Client: How does a nanobody grip helices rich in alanine, glycine and valine while also satisfying an adjacent strand and scattered acidic side chains? That is the problem at this site on the NmrA-like domain-containing protein of Wallemia ichthyophaga.

Target: MQAHLKTEAYLAELAQSGKILYTAIREGLYNESYPLYLSGYNIQNPADEVKIPHDGGGKGVAWASIDNLGEATAKLVAKVAGGDKSWDDRVTNNMILLSGPKSYTLADTLAIISRKVGKDIKIKQVSVEEFSSQPHLLKAMEFYSRNDDDPVAGAKDWTKRWANAYDAIQRGETTVTSNALEELLEKKPISFEETIMNI

Starting nanobody: QVQLVESGGGSVQAGGSLRLSCAASGVTFPIHLMGWFRQAPGKQREFVAAIFIPRGKTYYADSVKGRFTITRDNAKNTMYLQMDSLKPEDTAVYYCNAVIIDSEGYLIMYWGQGTQVTVSS

Consultant: Initially, CDR2 and framework aromatics cover the target's Ile66 to Gly82 stretch, while CDR3 reaches its Thr7 and Ile25. Numbering is sequential along each chain. All structures and binding effects here come from computation, not measurement. Each trial modifies the parent, the best design so far.

Client: Trial 1 is P54N, R55L and G105L. Binder Arg55 pairs with target Asp67; the proline and glycine only graze the target.

Consultant: Predicted binding is greatly reduced, with no reliable pose. Losing the salt bridge may contribute, but no swap is isolated.

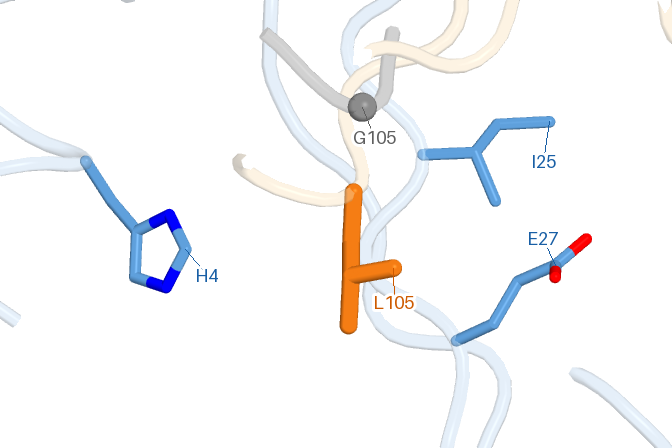
G105L near target His4, Ile25 and Glu27, with old side chains gray, new ones orange and target residues blue. Each close-up shows one of several predicted models, with close polar atoms joined by dashes; the text goes by what most predictions agree on, which may be fewer bonds.

Client: Trial 2 is F52Y alone, where phenylalanine rests against target Ile66 and Gly70.

Consultant: The predicted effect is negative. Tyrosine hydrogen-bonds to target Glu27 and trades Ile66 for Leu69. Perhaps that bond cannot repay burying a hydroxyl.

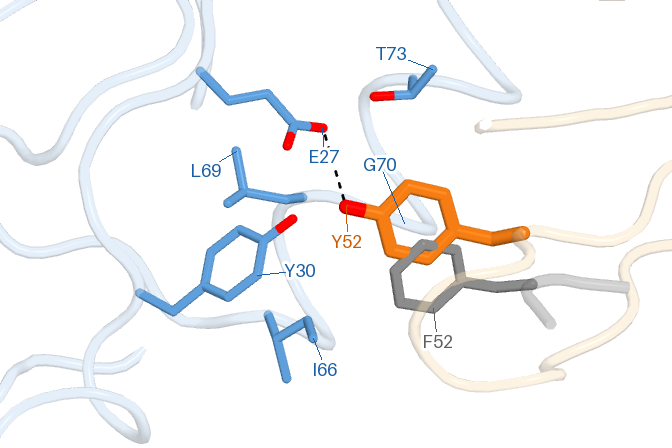
F52Y among target Glu27, Ile66, Leu69 and Gly70.

Client: Trial 3 combines H32S, G105E and M109Y. Binder His32 hydrogen-bonds to target Glu27, and the methionine covers target Val77 and Val80.

Consultant: It is strongly disfavored by the calculation, and its placement is uncertain. Serine may be too short, or tyrosine too bulky.

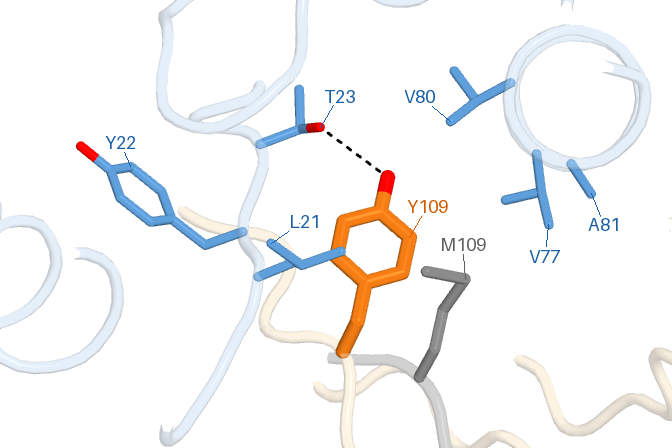
M109Y near target Thr23, Val77 and Val80.

Client: Trial 4 joins F52Y with Y106H and L107P. Binder Tyr106 contacts target Thr7, Glu8 and Ala24; the leucine meets target Ile25.

Consultant: It underperforms badly in silico, without a dependable pose. Proline, lacking an amide hydrogen, may fit poorly beside the target strand.

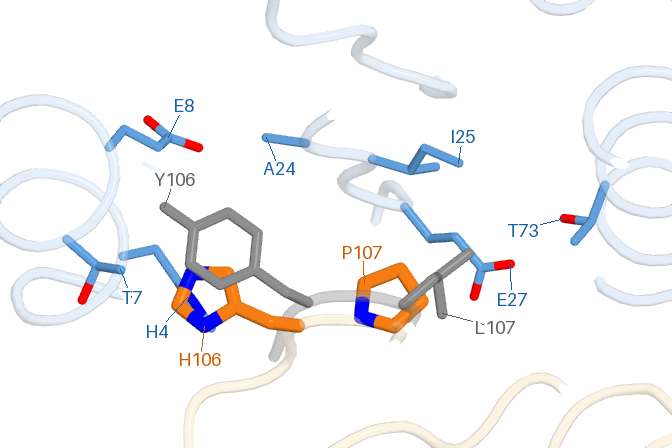
Y106H and L107P overlaid on the parent's pose, near target Thr7, Glu8 and Ile25.

Client: Trial 5 makes F52L, R55Q and Y59S, replacing CDR2 residues that contact the target helix from Ile66 to Ala74.

Consultant: The predicted effect is strongly negative, and no clear pose emerges. Flat rings probably cover the surface at target Gly70 better than smaller side chains.

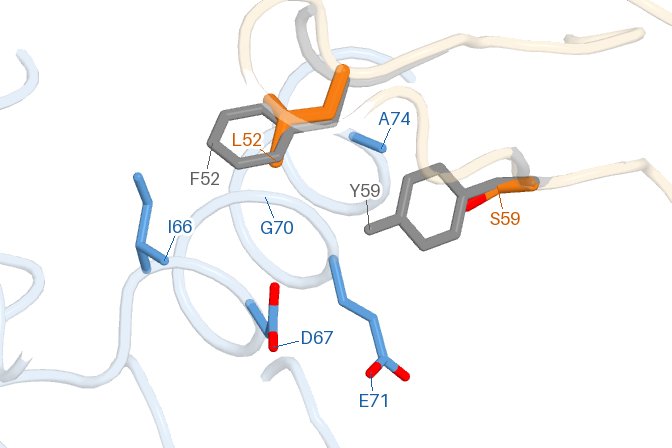
Y59S and F52L overlaid on the parent's pose, near target Gly70 and Ala74.

Client: Trial 6 brings Y59F, G105A, Y106L and L107Y. Binder Tyr59 hydrogen-bonds to target Glu71's backbone; the others lie by the strand.

Consultant: This set is predicted to be highly deleterious. Phenylalanine lacks the bonding hydroxyl, but without a trustworthy pose the cause stays open.

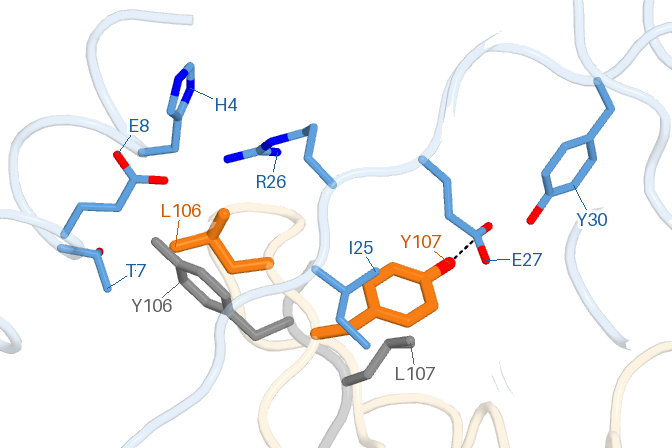
Y106L and L107Y near target Glu8, Ile25 and Glu27.

Client: Trial 7 isolates Y106D, removing the ring from target Thr7, Glu8 and Ala24.

Consultant: Predicted binding is sharply reduced. Aspartate forms a salt bridge with target Arg26 but sits near Glu8. It probably incurs repulsion while being too short to preserve packing.

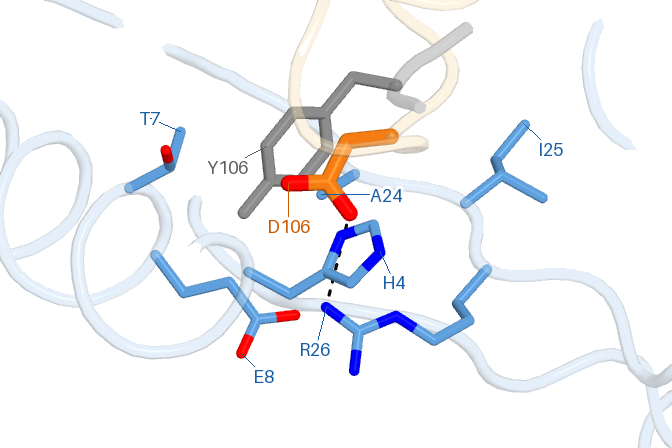
Y106D near target Glu8 and Arg26.

Client: Trial 8 has F29Y, K57Q and E104N. Only the glutamate has a steady contact, a hydrogen bond to target Thr7.

Consultant: Predicted binding is improved, making this the parent. The pose shifts, and binder Gln57 hydrogen-bonds to target Asp67. Binder Asn104 only brushes Thr7, and the new tyrosine has no steady partner. Credit cannot be assigned.

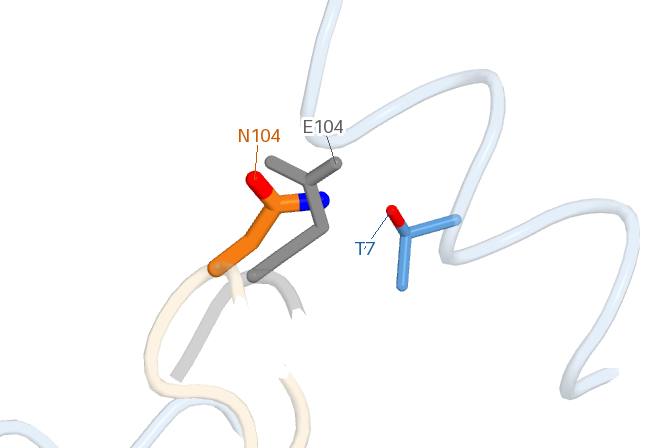
E104N beside target Thr7, with the old binder overlaid on the new pose.

Client: Trial 9 is the reversal N104E, replacing that loosely engaged asparagine.

Consultant: It outperforms the parent in silico and is kept. Glutamate meets target His4 and makes a backbone hydrogen bond with Arg26, so its reach or charge may help. The previous gain apparently came from F29Y, K57Q or both.

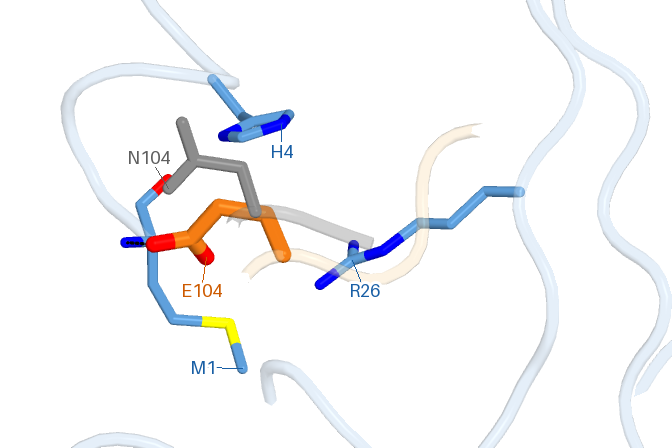
N104E near target His4 and Arg26, with the old binder overlaid on the new pose.

Client: Trial 10 combines R55N, I101R, D102N and I108L. The arginine pairs with target Asp67, and binder Ile101 touches target Glu27; the others lack steady contacts.

Consultant: The predicted effect is positive, and all four carry forward. Binder Asn55 contacts target Ile66 and hydrogen-bonds to Asp67. Binder Asn102 bonds to target Thr7, binder Leu108 reaches target Ala24, and the new arginine skims Glu27. Broader contact may explain the gain.

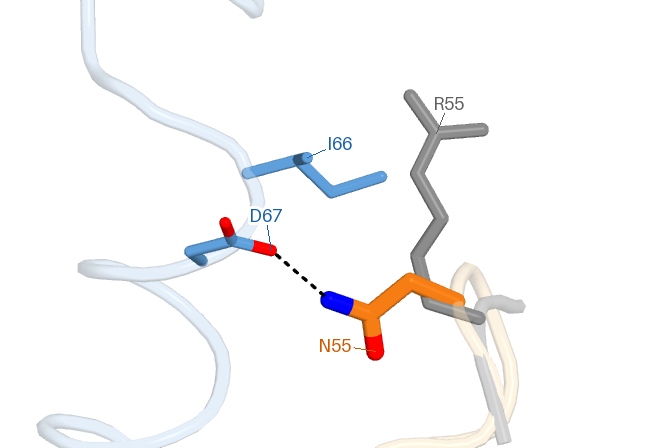
R55N near target Ile66 and Asp67, with the old binder overlaid on the new pose.

Client: Trial 11 is F52K, N97P, Y106Q and L107P. The phenylalanine covers target Leu69 and Gly70, the asparagine grazes Val77, the tyrosine bonds to Glu8, and the leucine pairs backbones with Ile25.

Consultant: The set is heavily disfavored by the calculation, leaving no credible pose. Proline could break strand pairing, and lysine would put charge on a nonpolar patch.

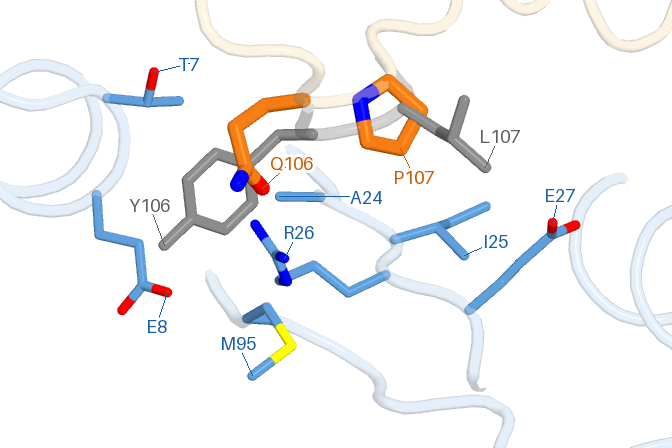
Y106Q and L107P overlaid on the parent's pose, near target Glu8 and Ile25.

Client: Trial 12 makes Y59R, N102Q and M109N. The tyrosine lies over target Gly70, Glu71 and Ala74, the asparagine bonds to Thr7, and the methionine nestles among Thr23, Ile25, Val77 and Val80.

Consultant: Predicted binding is much reduced. Arginine approaches target Lys75, glutamine loses Thr7, and binder Asn109 hardly reaches the target. Repulsion and lost hydrophobic packing are both plausible causes.

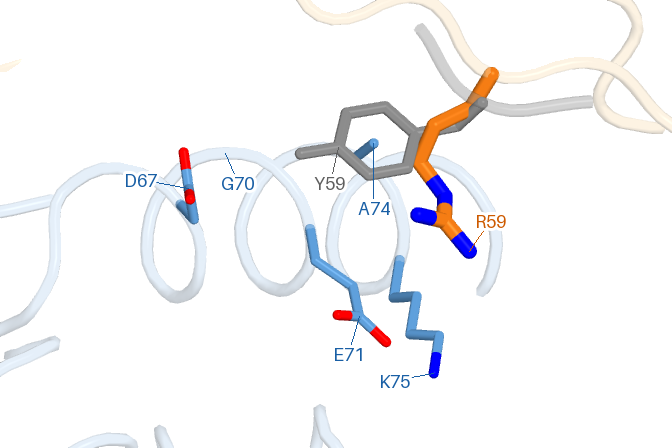
Y59R near target Glu71 and Lys75.

Client: Trial 13 has E104Q, G105D and L108P. The glutamate hydrogen-bonds to target Thr7, the glycine skims Ile25 and Arg26, and the leucine contacts Ala24.

Consultant: It underperforms in silico. Glutamine lies against target His4 and Glu8, while aspartate and proline make only glancing contact. Lost bonding to Thr7 may matter.

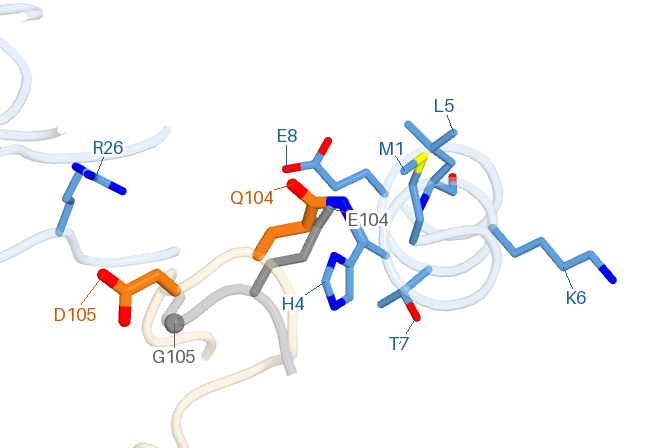
E104Q and G105D near target His4, Thr7 and Arg26.

Client: Trial 14 is G105P, Y106K and L107I, in the segment along target Ile25. The tyrosine contacts target Thr7, Glu8, Arg26 and Met95.

Consultant: These swaps are predicted to be very deleterious. Proline meets target Arg26, lysine scarcely engages, and isoleucine keeps its packing without the backbone bond to Ile25. Losing that bond and the ring probably hurts.

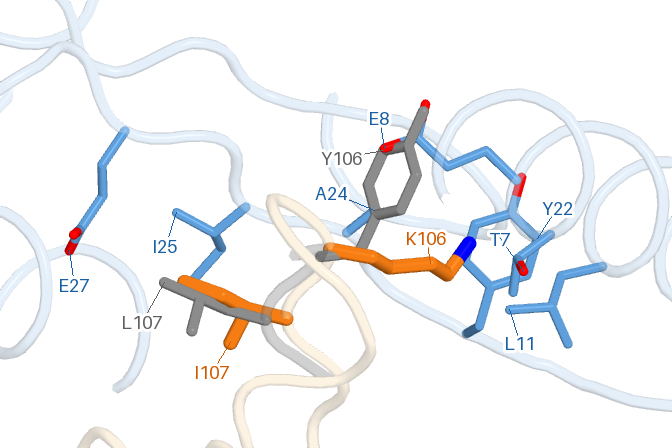
Y106K and L107I near target Glu8, Ile25 and Glu27.

Client: Trial 15 brings N55Y, E104Q, G105Q and L107F. The asparagine bonds to target Asp67, the glutamate to Thr7 and the leucine to Ile25, which the glycine grazes.

Consultant: The predicted effect is strongly negative. Phenylalanine preserves strand pairing and binder Gln105 bonds to target His4, but positions 55 and 104 lose their hydrogen bonds, which may outweigh that.

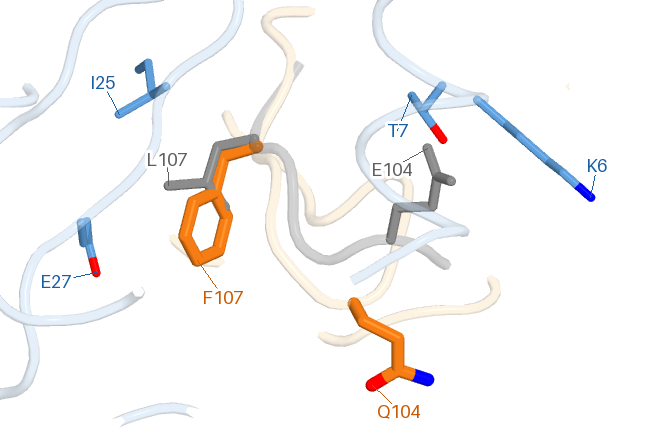
L107F and E104Q near target Thr7, Ile25 and Glu27.

Client: Trial 16 combines L33Y, Q57K and Y106E. The leucine touches target Thr73 and Ala74, the glutamine touches Asp67, and the tyrosine bonds to Glu8.

Consultant: This combination is favored by the calculation and becomes the parent. Binder Tyr33 adds target Val77, lysine forms a salt bridge with Asp67, and binder Met109 pairs backbones with target Thr23. Binder Glu106 sits near target Glu8's like charge but, unlike aspartate, keeps contact with Thr7 and Glu8. It may simply be tolerated.

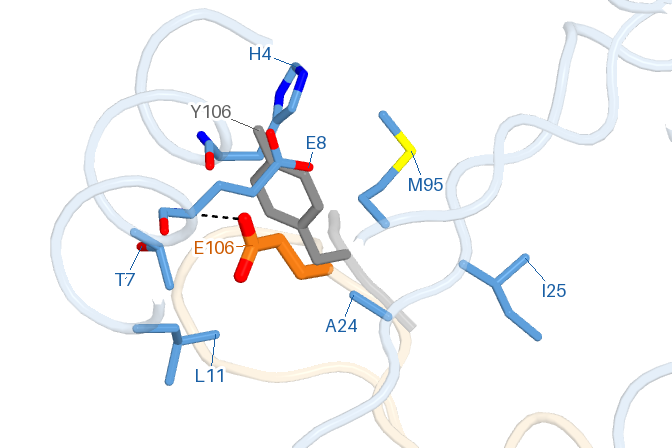
Y106E near target Thr7 and Glu8.

Client: Trial 17 makes N97R, V99L, E104P and L108D. The asparagine grazes target Val77, the valine touches Ile25, the glutamate Thr7, and the leucine Leu11 and Ala24.

Consultant: It underperforms severely in silico. Binder Leu99 adds target Val77, but arginine and aspartate hardly engage, and proline loses Thr7. Aspartate likely suits the leucine's nonpolar patch poorly.

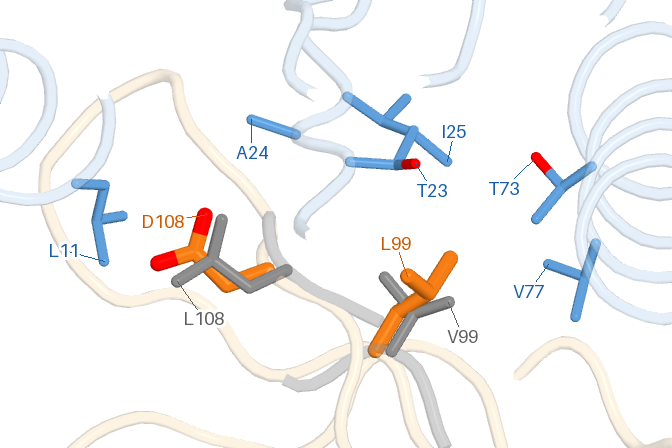
L108D and V99L near target Leu11, Ala24, Ile25 and Val77.

Client: Trial 18 restores starting residues with N55R, E106Y and L108I. The asparagine bonds to target Asp67, the glutamate contacts Thr7 and Glu8, and the leucine spans Leu11 and Ala24.

Consultant: Predicted binding is greatly reduced. Arginine gains salt bridges to target Glu32 and Asp67, and tyrosine bonds to His4 and Glu8. However, binder Lys57 loses Asp67, and isoleucine misses target Leu11. These contacts do not explain so large a drop.

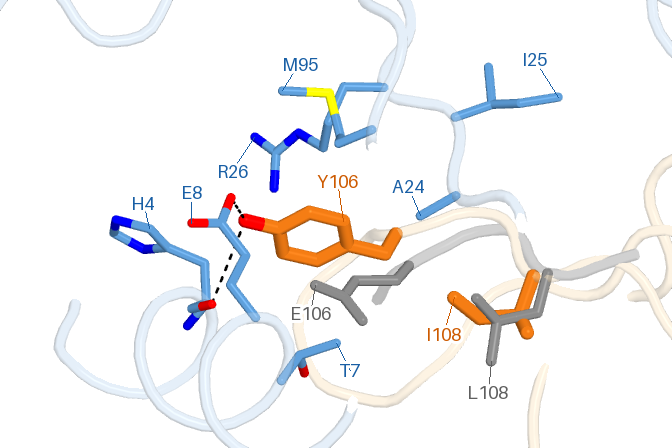
E106Y and L108I near target His4, Glu8 and Ala24.

Client: Which design comes out best overall?

Consultant: The one from trial 16, with predicted binding greatly improved over the start. It carries F29Y, L33Y, R55N, I101R, D102N, Y106E and I108L.

Final nanobody: QVQLVESGGGSVQAGGSLRLSCAASGVTYPIHYMGWFRQAPGKQREFVAAIFIPNGKTYYADSVKGRFTITRDNAKNTMYLQMDSLKPEDTAVYYCNAVIRNSEGELLMYWGQGTQVTVSS

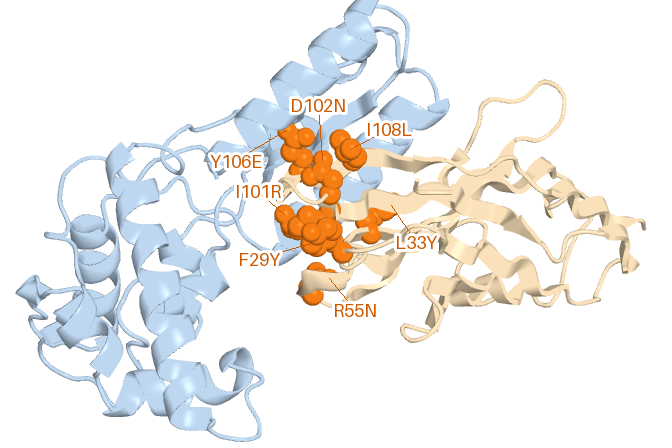
The final complex, target pale blue and binder pale orange, with changed side chains as orange spheres.

Client: So what does this target want from a binder?

Consultant: The predictions favor aromatic cover for the target's helical face from Gly70 to Ala81, supplied by binder Tyr33, Phe37, Phe47, Phe52, Tyr59 and Trp111. Along the target strand, they favor hydrophobic binder residues Leu107, Leu108 and Met109, with 107 and 109 also pairing through their backbones. Polar partners suit the nearby acids: binder His32 for target Glu27, and binder Asn55 and Lys57 for target Asp67. At binder position 104, glutamate is preferred to asparagine.

Single swaps argue against Tyr52 and Asp106 in the binder. Combined swaps suggest, less firmly, avoiding CDR3 prolines, smaller or charged replacements for the CDR2 rings, and polar residues at 108 or 109. An added hydrogen bond or salt bridge does not guarantee improved predicted binding, especially when packing is lost.